# Antibody variants against the FeS assembly protein IscX

The target was the bacterial FeS assembly protein IscX: MKWTDVRDIAIELVESKPDVDPLTVRFTDLQEWVMALPGFEDEQERCNEKILEAIQMMWIDERD

The starting antibody Fv, numbered sequentially along each chain, was: VH: QVQLQQSGPRLVRPSQTLSLTCAISGDSISAQYRYWSWIRQSPSRGLEWLGRTVPYLSGSNDYAVSVKSRITVNPDTSRNQFTLQLNSVTPEDTALYYCARDDFFIIVFGFDYWGQGTLVTVSS VL: QSALTQPASVSGSPGQSITISCTGTSSDVGRFAYFSWYQQHPDKAPKVLLYDVSKRPSGVSSRFSGSKSGNTASLTISGLQAEDQADYHCSSDGSDNTDVFGGGTKLTVL

Backbone model:
Amino acid sequence: MKWTDVRDIAIELVESKPDVDPLTVRFTDLQEWVMALPGFEDEQERCNEKILEAIQMMWIDERD
Amino acid sequence: QVQLQQSGPRLVRPSQTLSLTCAISGDSISAQYRYWSWIRQSPSRGLEWLGRTVPYLSGSNDYAVSVKSRITVNPDTSRNQFTLQLNSVTPEDTALYYCARDDFFIIVFGFDYWGQGTLVTVSS
Amino acid sequence: QSALTQPASVSGSPGQSITISCTGTSSDVGRFAYFSWYQQHPDKAPKVLLYDVSKRPSGVSSRFSGSKSGNTASLTISGLQAEDQADYHCSSDGSDNTDVFGGGTKLTVL
């Protein structure tokens, strides 16, 4: 699972962080949580704000 | 079919505000995973990304350093369009202006649909 | 100066392969983690050829391929055809959540 797999990442966040409101998340926290996901294998340097915004958008969608 | 249709004046005087509109059909400006950008092209600088709006994430606009003090990109969700405003223009702002879409769901970090282009001349 | 450096022009004959390079110039102006390529014919808007270094959108010929080494991305066009004569632009992620473009490369098919 890599940074560009935003749907798969969002699905894992829904399951691992059910009590977190995606609209309130700090991007530094979001980056750390994604890198800690089981099966995540990508470089920290390939993360950027545009990716974190996309994960946040997908996380909102997958919760509903 | 997604289409981006541009409109706006082709001649703007120095010190005035350049305003362009990009109307979207076949997609929604408020759709998730969409970034809506303005990009310009000139012989001296080639393609230059200017800025974007992300209407789903209110207040999440980004702008190029070179124009950041003069630019605003605004969504208009009721008309399914977005605008470029570039203040205090000079002849160096003369360029062919494009709007473009970036869609994380279909193409990651790529502009997959572009408007037809609007040549704007800044001259007295 | 552009954040991405491309050769100003390249040329090739029908049936040959050519490669266009795109190099990130400084970490201050770009992250250079993701590269995309665009083809632009005269009086037309750019059209995306590749994204995320080497991925092709639907409808783009497999004659177009891409690679990356360090901060340098490469576009390779195999089996050159007359209609490949165009301008080619690379793009990448800049600093502070921005996008950057190269200066463009004019490909001539002789």

Every structure and every verdict on binding here is a prediction drawn from a modeled interface, not a measurement.

## 1. Heavy F105V

We began in CDR-H3 with heavy F105V, which performed on a par with the starting design in silico. The phenylalanine had only grazed target R7 and M58, and the smaller valine just brushed M58. Apparently there was little to lose, and the starting sequence remained the working design.

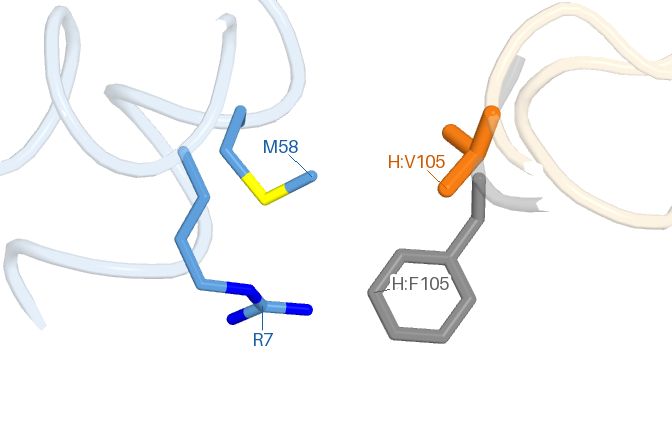
Heavy F105V beside target R7 and M58, with the old side chain in gray, the new one in orange and target residues in blue. These views use one predicted model apiece and draw its polar contacts as dashes; the text goes by what most predictions agree on, which may be fewer bonds.

## 2. Light A33K

Light A33K, in CDR-L1, also came out level and was set aside. The alanine had rested against target R46 and hydrogen-bonded to it through its own backbone. Lysine kept both interactions and reached target E45, though without forming a salt bridge. A backbone bond can survive a change of side chain, which may explain the tie.

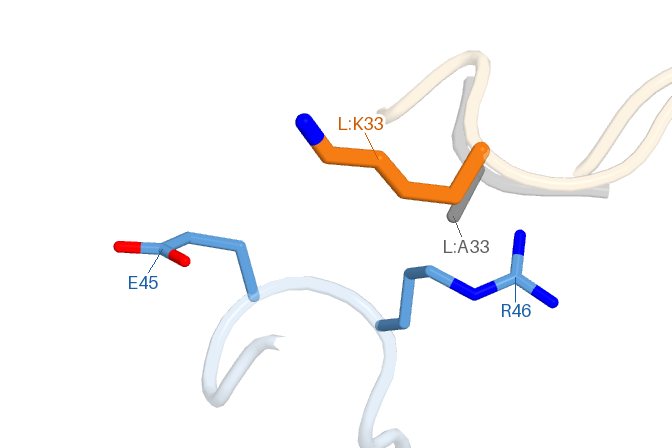
Light A33K with target E45 and R46.

## 3. Heavy Y33G

Heavy Y33G, in CDR-H1, outperformed the working design in silico and took its place. The tyrosine had looked useful, lying against target M57 and M58 and hydrogen-bonding to D61, whereas glycine hardly reached M57. With the ring gone, however, heavy F105 settled against target M57. Perhaps the tyrosine had crowded its neighbors, or glycine's flexibility let the loop sit more comfortably.

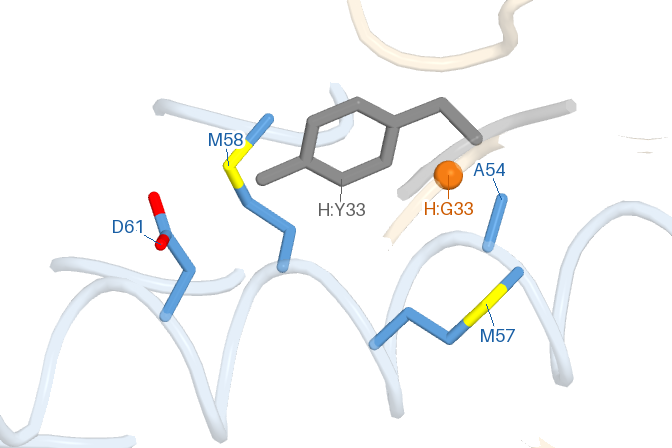
Heavy Y33G near target A54, M57, M58 and D61.

## 4. Heavy F105M

Back in CDR-H3, heavy F105M made no appreciable difference to the prediction and was not kept. The phenylalanine now leaned on target M57 and M58, while methionine held on to M58 alone. A flexible hydrophobic side chain seemed to serve as well as the ring.

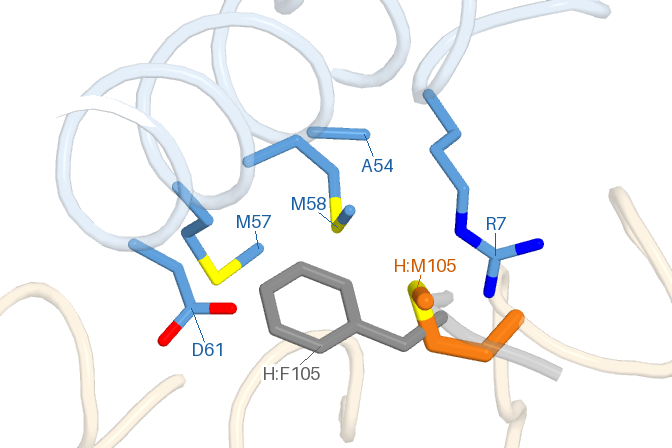
Heavy F105M among target R7, A54, M57, M58 and D61.

## 5. Heavy Q32A

With heavy Q32A, in CDR-H1, the variant outperformed the working design in silico by a wide margin, and the change was carried forward. The glutamine had pressed against target D61, while alanine made only glancing contact with target M57. Holding a polar amide at an interface without a hydrogen bond can be costly, but the contacts alone did not explain so large a gain.

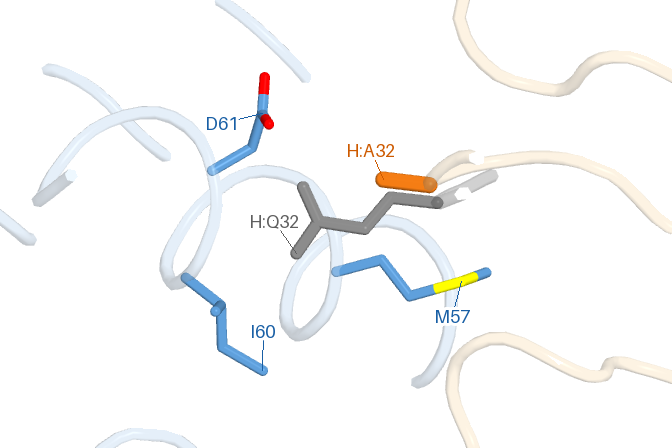
Heavy Q32A with target M57, I60 and D61.

## 6. Heavy L57K

Heavy L57K, in CDR-H2, badly underperformed in silico and was dropped. The leucine had nestled against target E53 and M57, one helical turn apart. Lysine merely skimmed target F27, E53 and Q56. The likely cost was the loss of a snug nonpolar fit against the helix, which a long, charged side chain is poorly suited to provide.

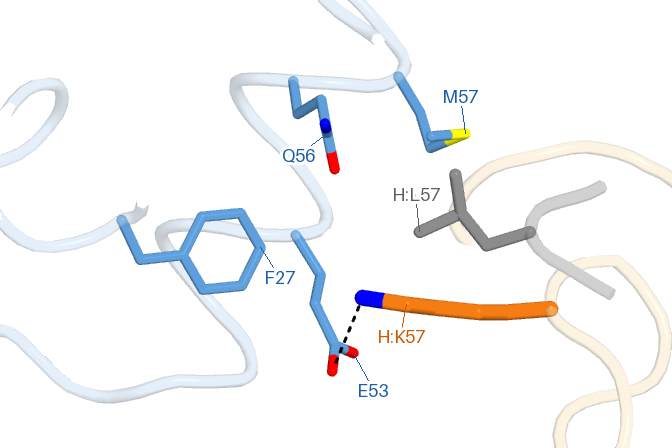
Heavy L57K near target F27, E53, Q56 and M57.

## 7. Heavy Y56N

Next door, heavy Y56N underperformed the working design in silico, so the tyrosine stayed. Its ring had spanned target M57 and I60, whereas asparagine reached only M57. A short polar amide probably covered this hydrophobic stretch less well than a broad aromatic face.

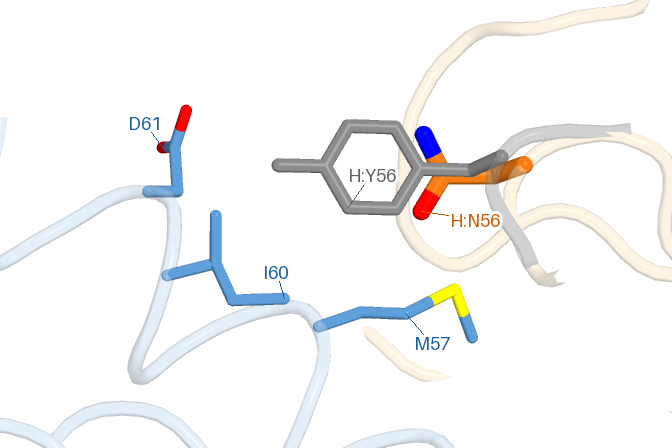
Heavy Y56N beside target M57, I60 and D61.

## 8. Heavy R52A

Heavy R52A, also in CDR-H2, tied with the working design and was not adopted. The arginine had touched target K50, placing like charges together, and alanine made no lasting contact. Elsewhere, heavy D102 lost its salt bridge to target K50, while light N97 gained a hydrogen bond to target E49. Any relief from repulsion may have been offset by the lost contacts.

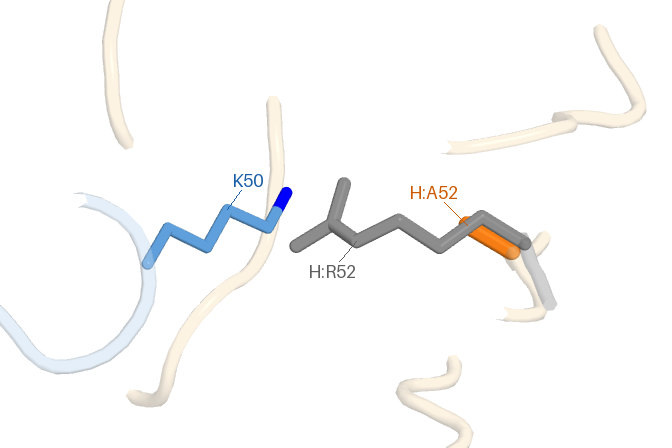
Heavy R52A with target K50.

## 9. Heavy A32K

The next step, heavy A32K, matched the working design in silico, and alanine was retained. Where alanine had scarcely met target M57, lysine lay along M57, I60 and D61 and formed a salt bridge with D61. Meanwhile, the bridge between heavy D102 and target K50 disappeared. Since a long side chain was tolerated here, small size alone seemed unlikely to explain alanine's advantage over glutamine.

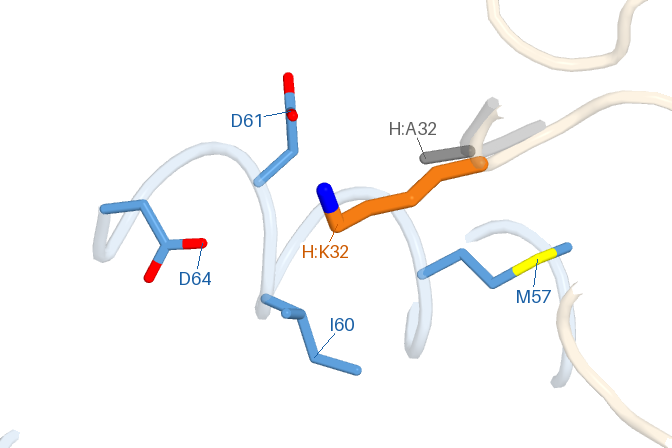
Heavy A32K among target M57, I60, D61 and D64.

## 10. Heavy L57K and heavy F109L

Together, heavy L57K and heavy F109L underperformed in silico by a large margin, and neither was kept. This time the lysine formed a salt bridge with target E53, but it again gave up leucine's contact with M57. In CDR-H3, the new leucine touched target K50 and I51, just as phenylalanine had. Because L57K had done so poorly alone, it could account for the loss, leaving the effect of F109L unknown.

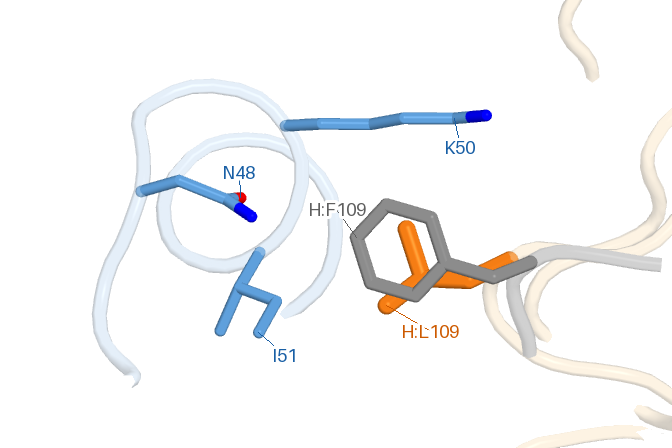
Heavy F109L near target N48, K50 and I51.

## 11. Heavy F104M and light A33N

Pairing heavy F104M with light A33N gave a variant that outperformed in silico and became the working design. In CDR-H3, methionine covered target K50, I51 and A54, as the ring had. In CDR-L1, asparagine preserved the contacts with target R46 and added a hydrogen bond to the backbone of E45, although light D52 lost its salt bridge to target R46. A more adaptable hydrophobic fit, the new bond or both could have helped, but neither change was tried alone.

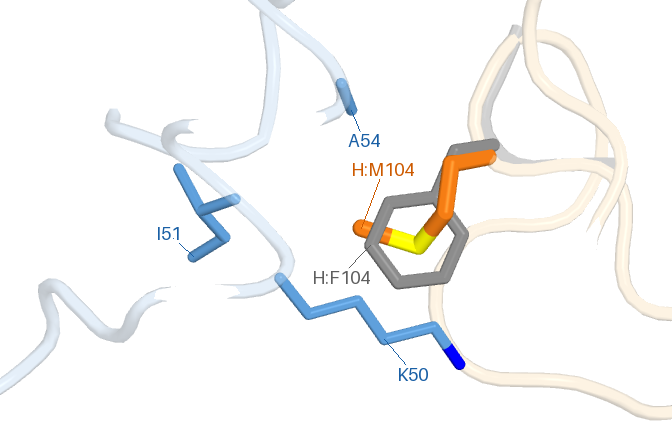
Heavy F104M with target K50, I51 and A54.

## 12. Heavy P55A and heavy F105I

Heavy P55A with heavy F105I left the prediction about where it was, and both were set aside. Neither proline nor alanine at that CDR-H2 position engaged the target steadily. Heavy F105 had touched target V6, M57 and M58, while isoleucine retained only M58. Heavy A32 gained contact with target M57, but heavy L57 lost its hold on target E53 and M57. Given that loss, the contacts did not readily explain the tie.

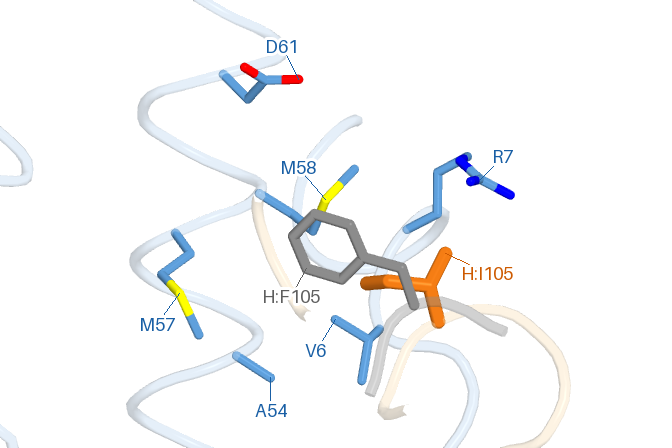
Heavy F105I among target V6, R7, A54, M57, M58 and D61.

## 13. Heavy F105I

On its own, heavy F105I ran even with the working design, which stayed as it was. Isoleucine kept the ring's contacts with target V6 and M58 but let go of M57. Heavy A32 again closed in on that methionine, possibly making up the difference.

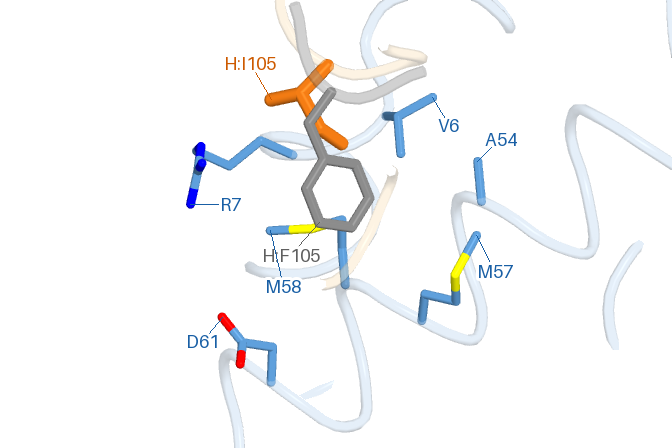
Heavy F105I beside target V6, R7, A54, M57, M58 and D61.

## 14. Light D52N

In CDR-L2, light D52N was neutral in silico and was not carried forward. By now the aspartate sat at the fringe of target T4 and R46, and asparagine only brushed T4. Elsewhere, light D93 gained a hydrogen bond to target N48. With the salt bridge to target R46 already gone, the negative charge was presumably contributing little.

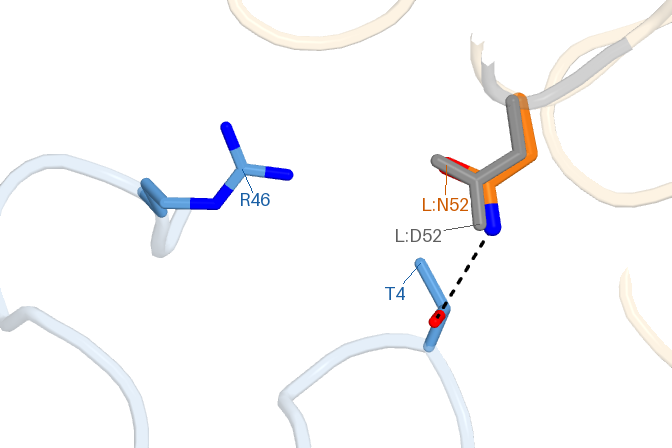
Light D52N with target T4 and R46.

## 15. Heavy F105L

Heavy F105L neither outperformed nor underperformed in silico, so phenylalanine remained. Of target V6, M57 and M58, leucine held only M58, while heavy A32 once more met target M57. Valine, methionine, isoleucine and leucine had now each matched the ring, suggesting that the exact shape of this hydrophobic side chain mattered little.

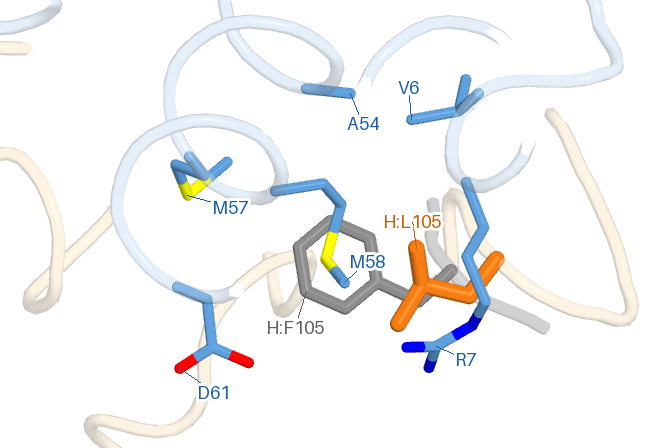
Heavy F105L near target V6, R7, A54, M57, M58 and D61.

## 16. Heavy G33A and heavy Y35W

The CDR-H1 changes heavy G33A and heavy Y35W jointly underperformed in silico and were discarded. Alanine reached target M58, where glycine had only skimmed M57. Tryptophan kept the tyrosine's hydrogen bond to target E53 and its contacts with K50 and M57, and it added A54, but the bond to the K50 backbone was lost. Heavy F105 also came away from target V6 and M57. Crowding or the missing bond may have been responsible, and the two changes could not be separated.

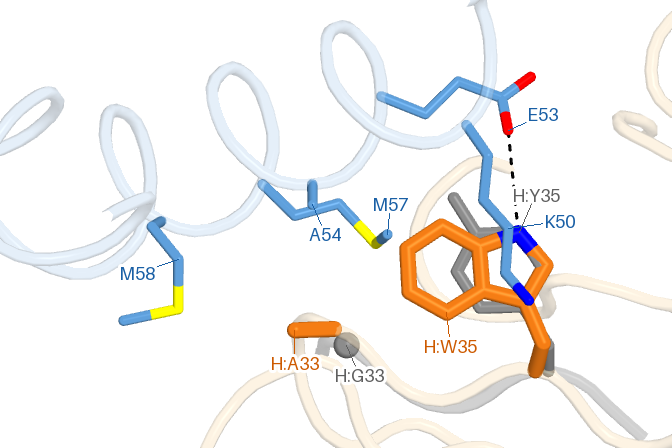
Heavy Y35W and heavy G33A with target K50, E53, A54, M57 and M58.

## 17. Heavy D102L

Heavy D102L, in CDR-H3, finished level with the working design and was left out. The aspartate's salt bridge to target K50 gave way to a nonpolar contact with the same residue, and heavy F105 picked up target A54. Lysine has a long hydrocarbon stem beneath its charge, which may be why either kind of partner served.

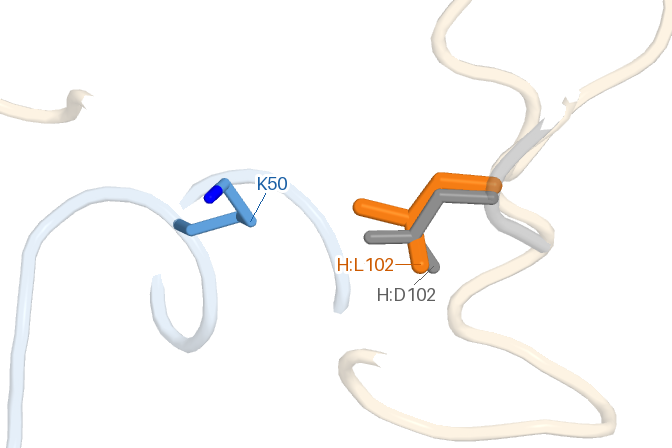
Heavy D102L beside target K50.

## 18. Heavy R52S

Heavy R52S produced no clear shift in silico, and the arginine stayed. Serine gave up both the contact with target K50 and the repulsion that came with it. Heavy S60 gained a hydrogen bond to target E53, and light D52 recovered its salt bridge to target R46. As with alanine at this position, the gains and losses appeared to cancel.

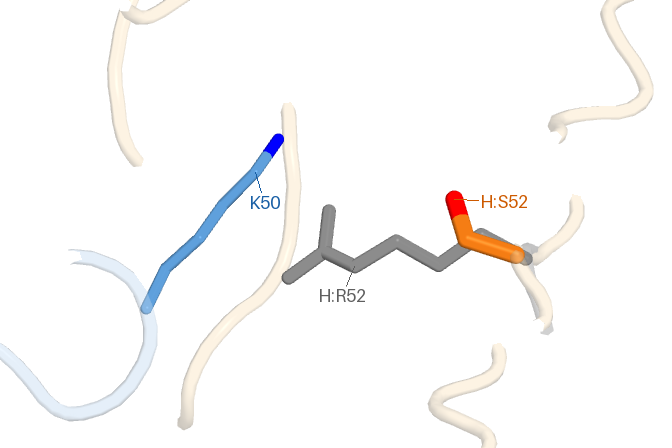
Heavy R52S with target K50.

## The final design and what the predictions favor

The best design overall came from step 11 and carried heavy Q32A, Y33G and F104M together with light A33N: VH: QVQLQQSGPRLVRPSQTLSLTCAISGDSISAAGRYWSWIRQSPSRGLEWLGRTVPYLSGSNDYAVSVKSRITVNPDTSRNQFTLQLNSVTPEDTALYYCARDDMFIIVFGFDYWGQGTLVTVSS VL: QSALTQPASVSGSPGQSITISCTGTSSDVGRFNYFSWYQQHPDKAPKVLLYDVSKRPSGVSSRFSGSKSGNTASLTISGLQAEDQADYHCSSDGSDNTDVFGGGTKLTVL

It far outperformed the starting design in silico, and its interface was predicted with confidence.

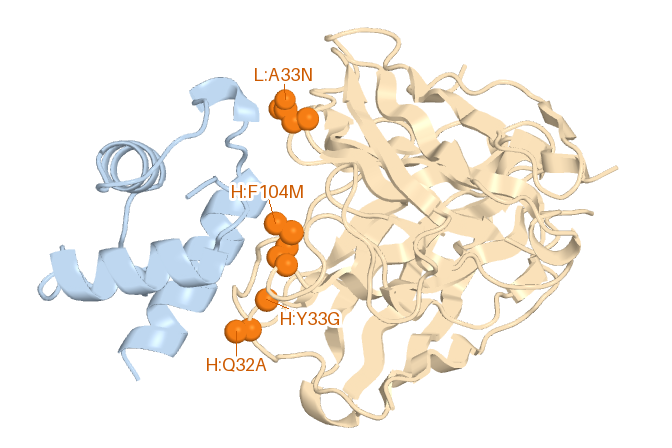
The whole final complex, with the target in pale blue, the binder in pale orange and the side chains that differ from the start as orange spheres.

So what did IscX ask of a binder? The predictions favored hydrophobic cover along its helical surface from K50 to I60. Heavy M104 and F109 lay over target K50 and I51, while leucine at heavy 57 and tyrosine at heavy 56 gathered around target M57. Hydrogen bonds complemented that cover, running from heavy Y35 to target E53 and the K50 backbone, and from light R31, N33, Y34 and N97 to the target backbone between E45 and K50.

In CDR-H1, the predictions preferred glycine to tyrosine at heavy 33 and alanine to glutamine at heavy 32, where lysine did about as well as alanine. Heavy M104 and light N33 were favored as a pair. There was latitude at heavy 52, heavy 102 and light 52, and among hydrophobic side chains at heavy 105.

The changes to avoid, by these predictions, were lysine at heavy 57, asparagine at heavy 56, and added bulk at heavy 33 and 35 together. No variant that added a salt bridge came out ahead, so the modeled priority was to keep the helix covered without crowding it.